# Editing a nanobody against a Shewanella DUF1488 protein

The starting design was a 125-residue nanobody (VHH) that lay with its CDR3 along an edge strand of the target, a DUF1488 domain-containing protein from Shewanella. Structures and effects on binding are all computed estimates, and none was measured.

Target sequence: MNQAIQFDNELTIIDNSVRFNAQQQGQVLVCVVSFADLQALNQQLNYANEVVSSENALQVFESLRFDIEELAEQQILDEQVNGQGEVHISA

Starting nanobody: QVQLVESGGGVVQPGRSLRLSCAASGSTFSIDDMGWYRQAPGKQRELVASIILEDGTINYADSVKGRFTISRDNSKNTMYLQMNSLKPEDTAVYYCYAEYILVLSPYELRVKYYWGQGTQVTVSS

Computed backbone of the complex, before any changes:
Amino acid sequence: MNQAIQFDNELTIIDNSVRFNAQQQGQVLVCVVSFADLQALNQQLNYANEVVSSENALQVFESLRFDIEELAEQQILDEQVNGQGEVHISA
Amino acid sequence: QVQLVESGGGVVQPGRSLRLSCAASGSTFSIDDMGWYRQAPGKQRELVASIILEDGTINYADSVKGRFTISRDNSKNTMYLQMNSLKPEDTAVYYCYAEYILVLSPYELRVKYYWGQGTQVTVSS
């Protein structure tokens, strides 16, 4: 069975988080990364220490976008989805 | 809806130059930002360069600063990436992208991305 996961071309920044959708076999899953987790990932992967806020979250997310998608893909394949159908990505 | 068409890729020797083009069509009045990503074999896509269309602010990845120049021609809705002093490490598929940003409040943004098909750049002797 093909388990390819596709990410759509939209995101929303709300509630100090970045939200975007993944699809697996037509099922839509909402992926969420908080600003705090985004900041931690930025430190781990880019060695950057800036504080993440609404003013820079989009730029930081974009620098890490495909790393974040890889983490989301792994969580979806491991069936780590909460009771609301959300995939919460943490550092 | 926005369509992006890339061109200008190819095979070149180290130290040579290429110029990539990204032509945008469709509902282009809404585009806020444009830029380039690349993906090398076995690696994740990475941001190469971006430009904010409103004020012309440009950002480059550290790995390409001083060698690559992003520019645009607003009359043709076309963005360019001039790639000088090419290295084997620059071998990748290069994707142009465009962003539409809708600000709903100081606390809520919606962003829609549009991607080109990608163009191959190969730097080898």
């Amino acid at each position: 069975m093909n388990q390819a996961i596709q990410f759509d071309n939209e995101l929303t920044i709300i509630d100090n988080s970045v939200r975007f959708n993944a699809q697996q076999q037509g099922q839509v899953l909402v992926c969420v990364v908080s600003f705090a987790d985004l900041q931690a990932l930025n430190q781990q992967l880019n060695y950057a220490n800036e504080v993440v806020s609404s003013e820079n979250a989009l730029q930081v997310f974009e620098s890490l976008r495909f790393d974040i998608e890889e983490l989301a893909e792994q969580q979806i394949l491991d069936e780590q989805v909460n009771g609301q159908g959300e995939v919460h990505i943490s550092a | 809806q926005v369509q992006l068409v890339e061109s200008g890729g190819g095979v070149v020797q180290p130290g040579r130059s290429l110029r990539l083009s990204c032509a945008a069509s469709g509902s282009t009045f809404s585009i806020d930002d444009m830029g380039w990503y690349r993906q090398a074999p076995g690696k994740q896509r990475e941001l190469v360069a971006s430009i904010i269309l409103e004020d012309g602010t440009i950002n480059y990845a550290d790995s390409v600063k001083g060698r690559f120049t992003i520019s645009r021609d607003n009359s043709k809705n076309t963005m360019y990436l001039q790639m000088n002093s090419l290295k084997p490490e620059d071998t990748a598929v290069y994707y142009c992208y465009a962003e539409y940003i809708l600000v709903l409040s100081p606390y809520e943004l919606r962003v829609k991305y549009y991607w080109g098909q990608g163009t191959q750049v190969t730097v080898s002797s």

Numbering is sequential along each chain, not by an antibody scheme, and residues belong to the binder unless marked as the target's. L109, V111 and Y113 formed backbone hydrogen bonds with target I13, L11 and N9, respectively. The CDR3 also reached helical target residues L58, E62 and R65, while framework Y37, Q44, R45 and W115 gathered around target F66.

## E99D/L109N/Y113K

E99 lay near the like charge of target E62, and L109 packed on target I13. Y113 touched target N9, L11 and R65 and hydrogen-bonded to target E62. This mutant showed a large loss of predicted affinity. It had no reliable pose, perhaps because two packing side chains became more polar at once.

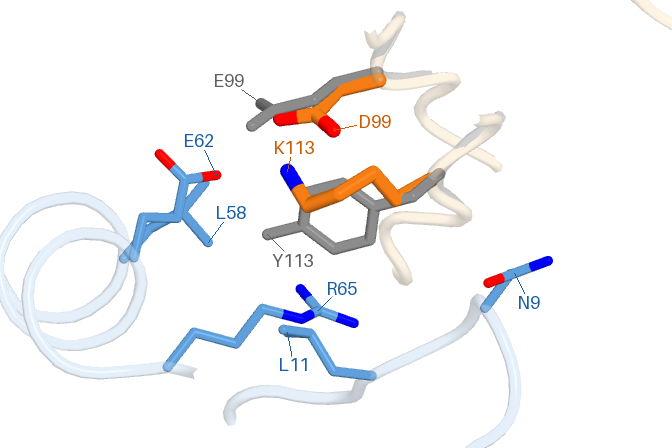
Y113K and E99D overlaid on the earlier pose near target L11, E62 and R65, with old side chains gray, new ones orange and target residues blue. In every panel, a dashed line is a polar contact in that particular model; only those that persist from model to model count as bonds in the text.

## E108L/L109A/Y113M

E108 rested on target I14, L109 on target I13, and Y113 between the target's strand and helix. The edits severely compromised predicted affinity. No convincing placement emerged although all three replacements were nonpolar, suggesting that hydrophobicity alone was insufficient.

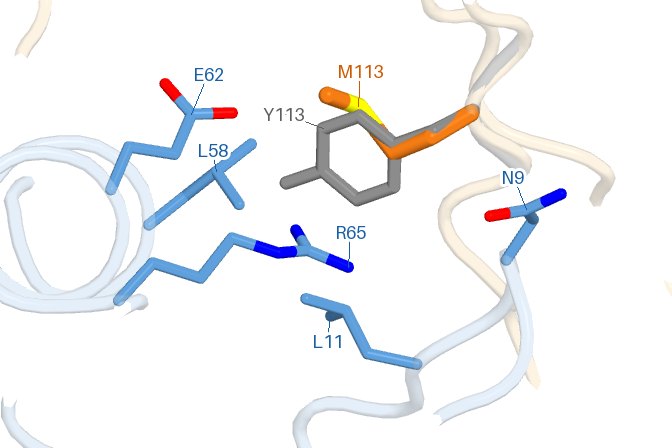
Y113M overlaid on the earlier pose near target L11, E62 and R65.

## R110H

R110 only grazed target L11 and T12. With R110H applied, binding was expected to strengthen, and this became the best design so far. H110 hydrogen-bonded to target T12, although Y37 lost its bond to the backbone of target E62. The compact imidazole may suit the neighboring threonine better than a long, flexible arginine.

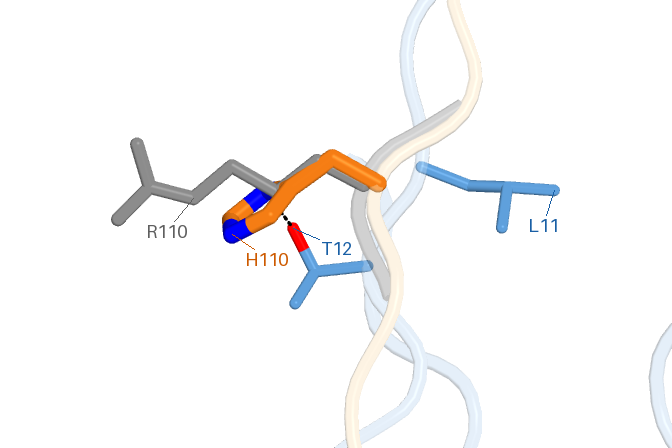
R110H beside target L11 and T12.

## E108S

E108 lay against target I14. With serine introduced, predicted affinity fell sharply. The binder no longer had a well-defined pose. Serine lacks the carbon chain that presumably covered the isoleucine, but that contact alone hardly explains so large an effect.

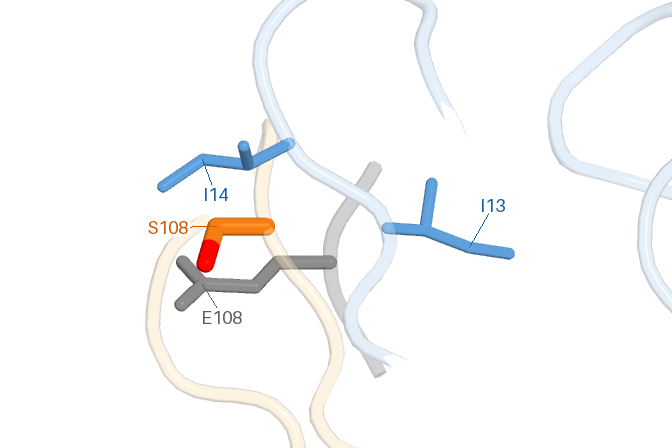
E108S beside target I13 and I14.

## D33G/D55G/Y113F

D33 in CDR1 and D55 in CDR2 made no lasting target contact, whereas the Y113 side chain hydrogen-bonded to target E62. The computed verdict was an improved binder, and all three edits were carried forward.

F113 kept the backbone bond to target N9 and packed on target N9, E10 and R65. Y37 regained its backbone partner and L47 met target S63, while K112 lost its salt bridge to target E10. The tyrosine hydroxyl thus seemed dispensable. The glycines made no steady contact, but removing two negative charges may have helped against this acidic target, so no single edit can be credited.

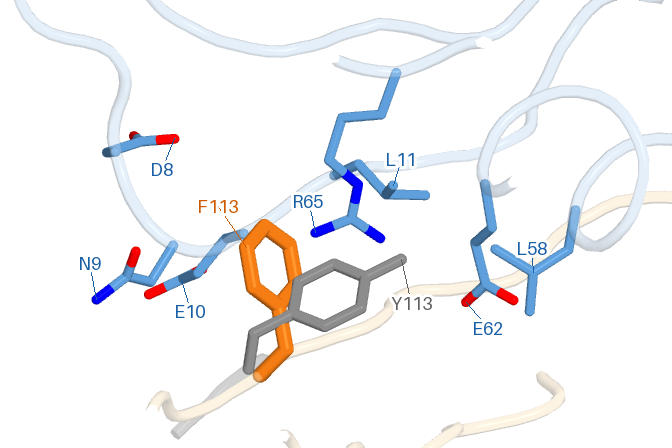
Y113F among target N9, E10, E62 and R65.

## I58T/E99M/H110R

I58 in CDR2 had no steady partner, E99 faced target E62, and H110 bonded to and packed on target T12. Predicted affinity was about level with the best design so far, which was retained. M99 packed on target L58 and E62, T58 brushed target Q59, and S50 and N59 gained hydrogen bonds. These gains may have offset the loss of the histidine's contacts.

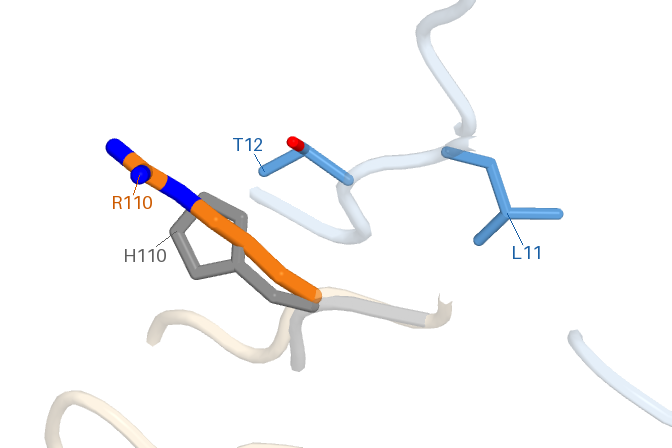
H110R beside target L11 and T12.

## Y97L/E99L/I101N

In CDR3, Y97 skimmed target E62, E99 sat near the same residue, and I101 packed on target L58. The combination greatly reduced predicted affinity. L99 reached target L58, but N101 scarcely did, and Q44 stopped packing on target F66. A polar amide was probably a poor partner for the leucine, though the other edits may have contributed.

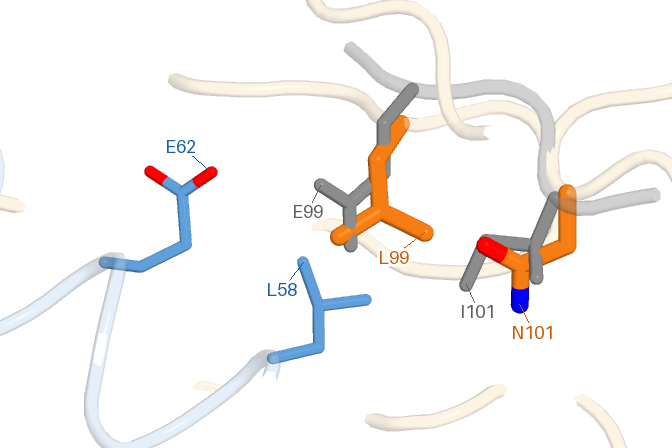
E99L and I101N beside target L58 and E62.

## Y97F/P106I/Y107N

All three residues made only light contact: Y97 with target E62, P106 with target S54, and Y107 with target I13 to D15 and S54. Binding was expected to persist about unchanged, and the edits were not kept. Positions 106 and 107 left target S54, while W115 gained a hydrogen bond to target N9. These marginal contacts apparently tolerated some change.

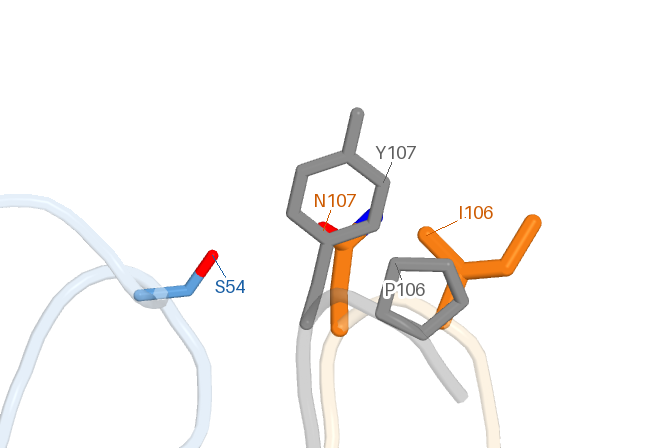
Y107N and P106I near target S54.

## P106A/K112S

P106 brushed target S54, and K112 packed on target E10. With these edits introduced, predicted affinity fell. A106 had no steady contact, S112 only grazed target N9 and E10, and F113 also lost its packing on target E10. Serine was probably too short to cover the glutamate, although losing proline may also have loosened the loop.

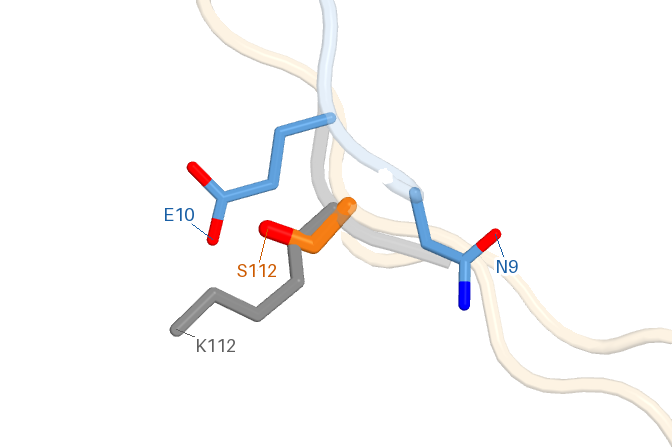
K112S beside target N9 and E10.

## F29S/H110R/F113P

F29 in CDR1 had no regular contact, H110 engaged target T12, and F113 bonded to the backbone of target N9. The modelled verdict was a badly impaired binder. The pose shifted, R110 moved onto target E10, and Y37 and Q44 stopped packing on target F66. P113 still touched target N9 but lost the backbone bond. Proline has no amide hydrogen and plausibly disrupted the strand pairing, though it was not tested alone.

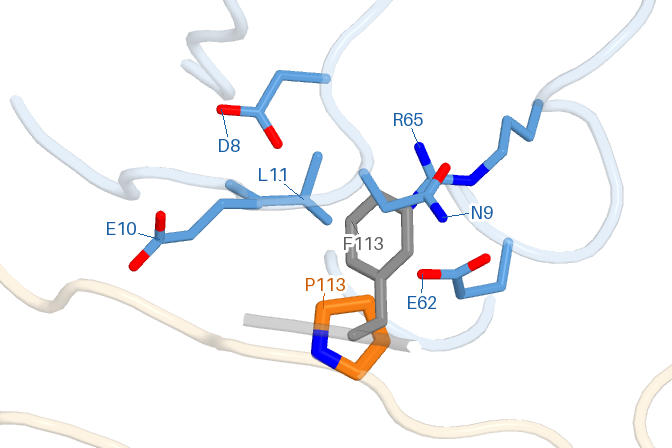
F113P among target N9, E10, L11 and R65.

## F113V

The F113 ring packed on target N9, E10 and R65. The valine mutant showed a loss of predicted affinity. V113 preserved the backbone bonding to target N9 but none of that packing. This single edit suggests that the ring contributed beyond the strand pairing.

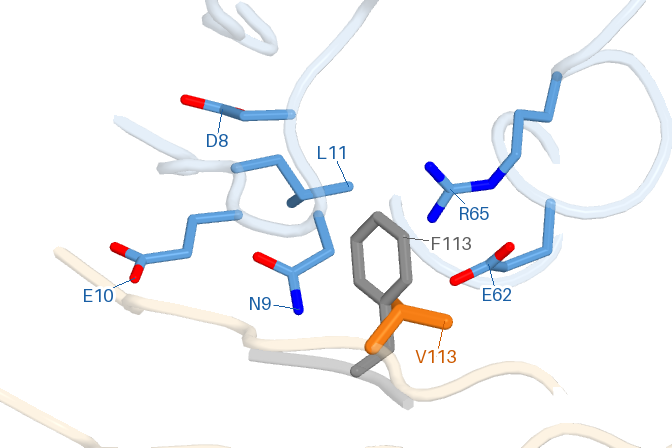
F113V among target N9, E10 and R65.

## Y107V/E108R/H110R

Y107 lightly touched target I13 to D15 and S54, E108 packed on target I14, and H110 engaged target T12. The edits were predicted to compromise affinity severely. No dependable pose was found, as with both earlier mutants that replaced E108. Adding positive charge was apparently not enough, even against an acidic target.

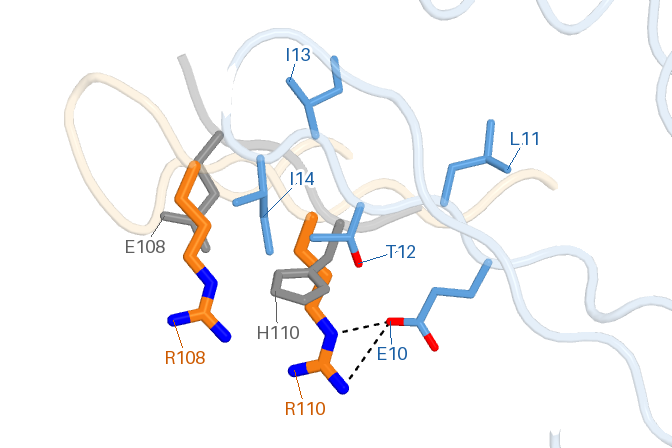
H110R and E108R along target E10 to I14.

## I101V/K112Q

I101 lay against target L58, and K112 against target E10. With both edits applied, binding was expected to weaken. Q112 kept the packing and added a hydrogen bond to the backbone of target N9, but V101 barely reached target L58. Either the shorter side chain at 101 or the lost positive charge at 112 could account for the decline.

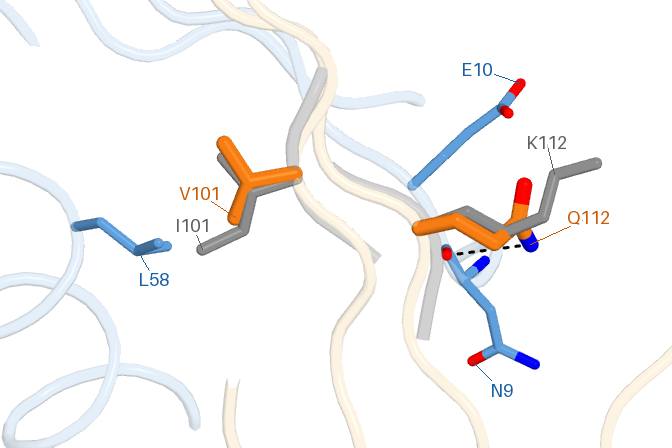
K112Q and I101V near target N9, E10 and L58.

## I101N/V111R

I101 and V111 both packed on target L58, and V111 also packed on and paired with target L11. With these edits, predicted affinity dropped steeply. The binder adopted a different pose, with N101 out of steady contact and R111 paired with target I13 and bonded to the backbone of target S54. The leucine patch probably could not accommodate two polar replacements.

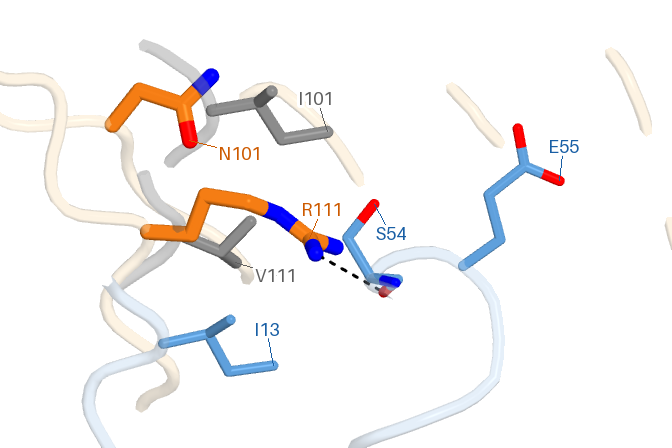
V111R and I101N near target I13, S54 and E55, with the old binder overlaid on the new pose.

## E99A/Y107V

E99 sat near target E62, and Y107 skimmed target I13 to D15 and S54. The computed verdict was an impaired binder. A99 had no steady contact, V107 left target S54, and F113 traded packing on target E10 for target E62. K112 recovered its salt bridge and the like-charge pairing disappeared, so the contacts do not readily explain the loss.

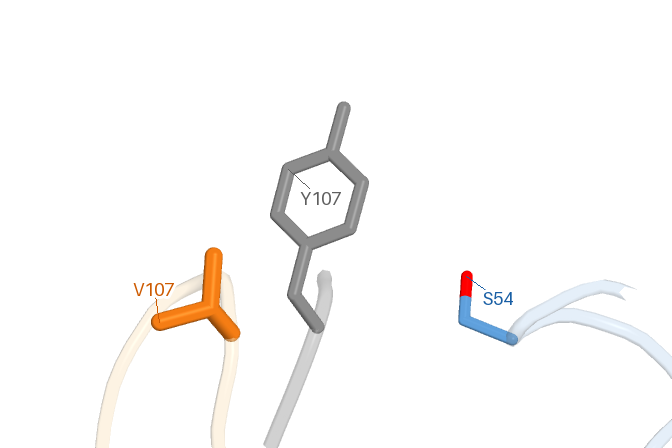
Y107V near target S54.

## I31V/N59Q

I31 in CDR1 made no steady contact, and N59 in CDR2 only brushed target Q59. This mutant gained predicted affinity, and both edits were kept. The binder's new Q59 packed on target Q59 and hydrogen-bonded to its backbone, while V31 remained without a partner. Glutamine's extra methylene probably supplied the needed reach, though the edits were not tested separately.

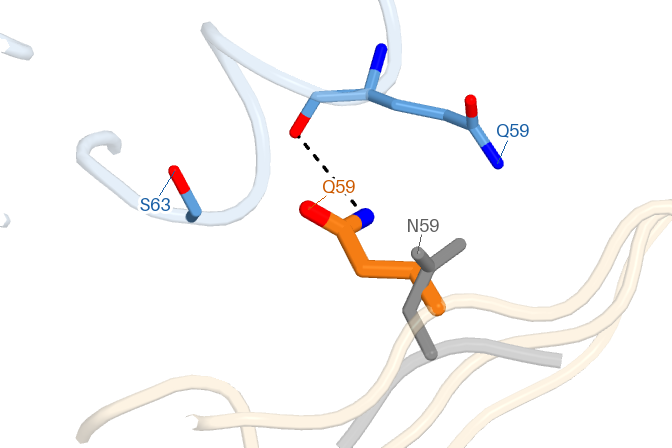
N59Q beside target Q59 and S63.

## The resulting design

The best design overall carried I31V/D33G/D55G/N59Q/R110H/Y113F. It was predicted to bind far better than the start, with a confidently modelled interface.

Final sequence: QVQLVESGGGVVQPGRSLRLSCAASGSTFSVDGMGWYRQAPGKQRELVASIILEGGTIQYADSVKGRFTISRDNSKNTMYLQMNSLKPEDTAVYYCYAEYILVLSPYELHVKFYWGQGTQVTVSS

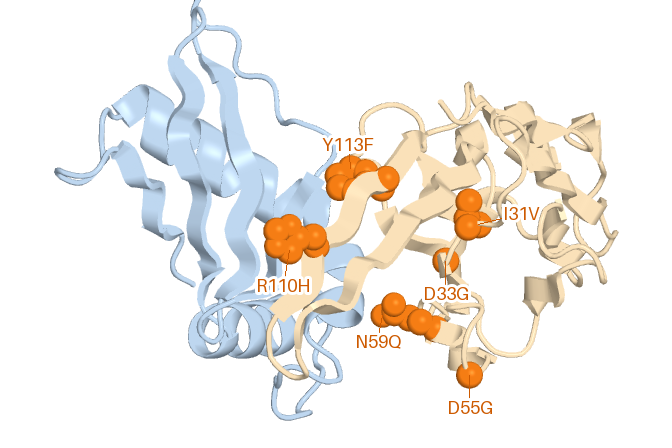
The final complex, with the target pale blue, the binder pale orange and side chains that differ from the start as orange spheres.

## What the target wants from a binder

The predictions favored a CDR3 whose positions 109, 111 and 113 paired with the backbone of target I13, L11 and N9. Along it, they favored glutamate at 108 against target I14, histidine at 110 beside target T12, lysine at 112 over target E10, and an aromatic ring at 113 reaching target R65. Nonpolar L109, V111 and I101 covered target I13, L11 and L58. On the helical face, Y37, Q44, R45 and W115 surrounded target F66, and glutamine at 59 reached target Q59.

The predictions disfavored replacing E108 or shrinking F113 to valine. Less certainly, because the edits came in groups, they disfavored polar residues at 101, 109 and 111, shorter side chains at 101 and 112, and proline at 113. No mutant that removed the charge at 99 improved predicted binding, despite its closeness to target E62.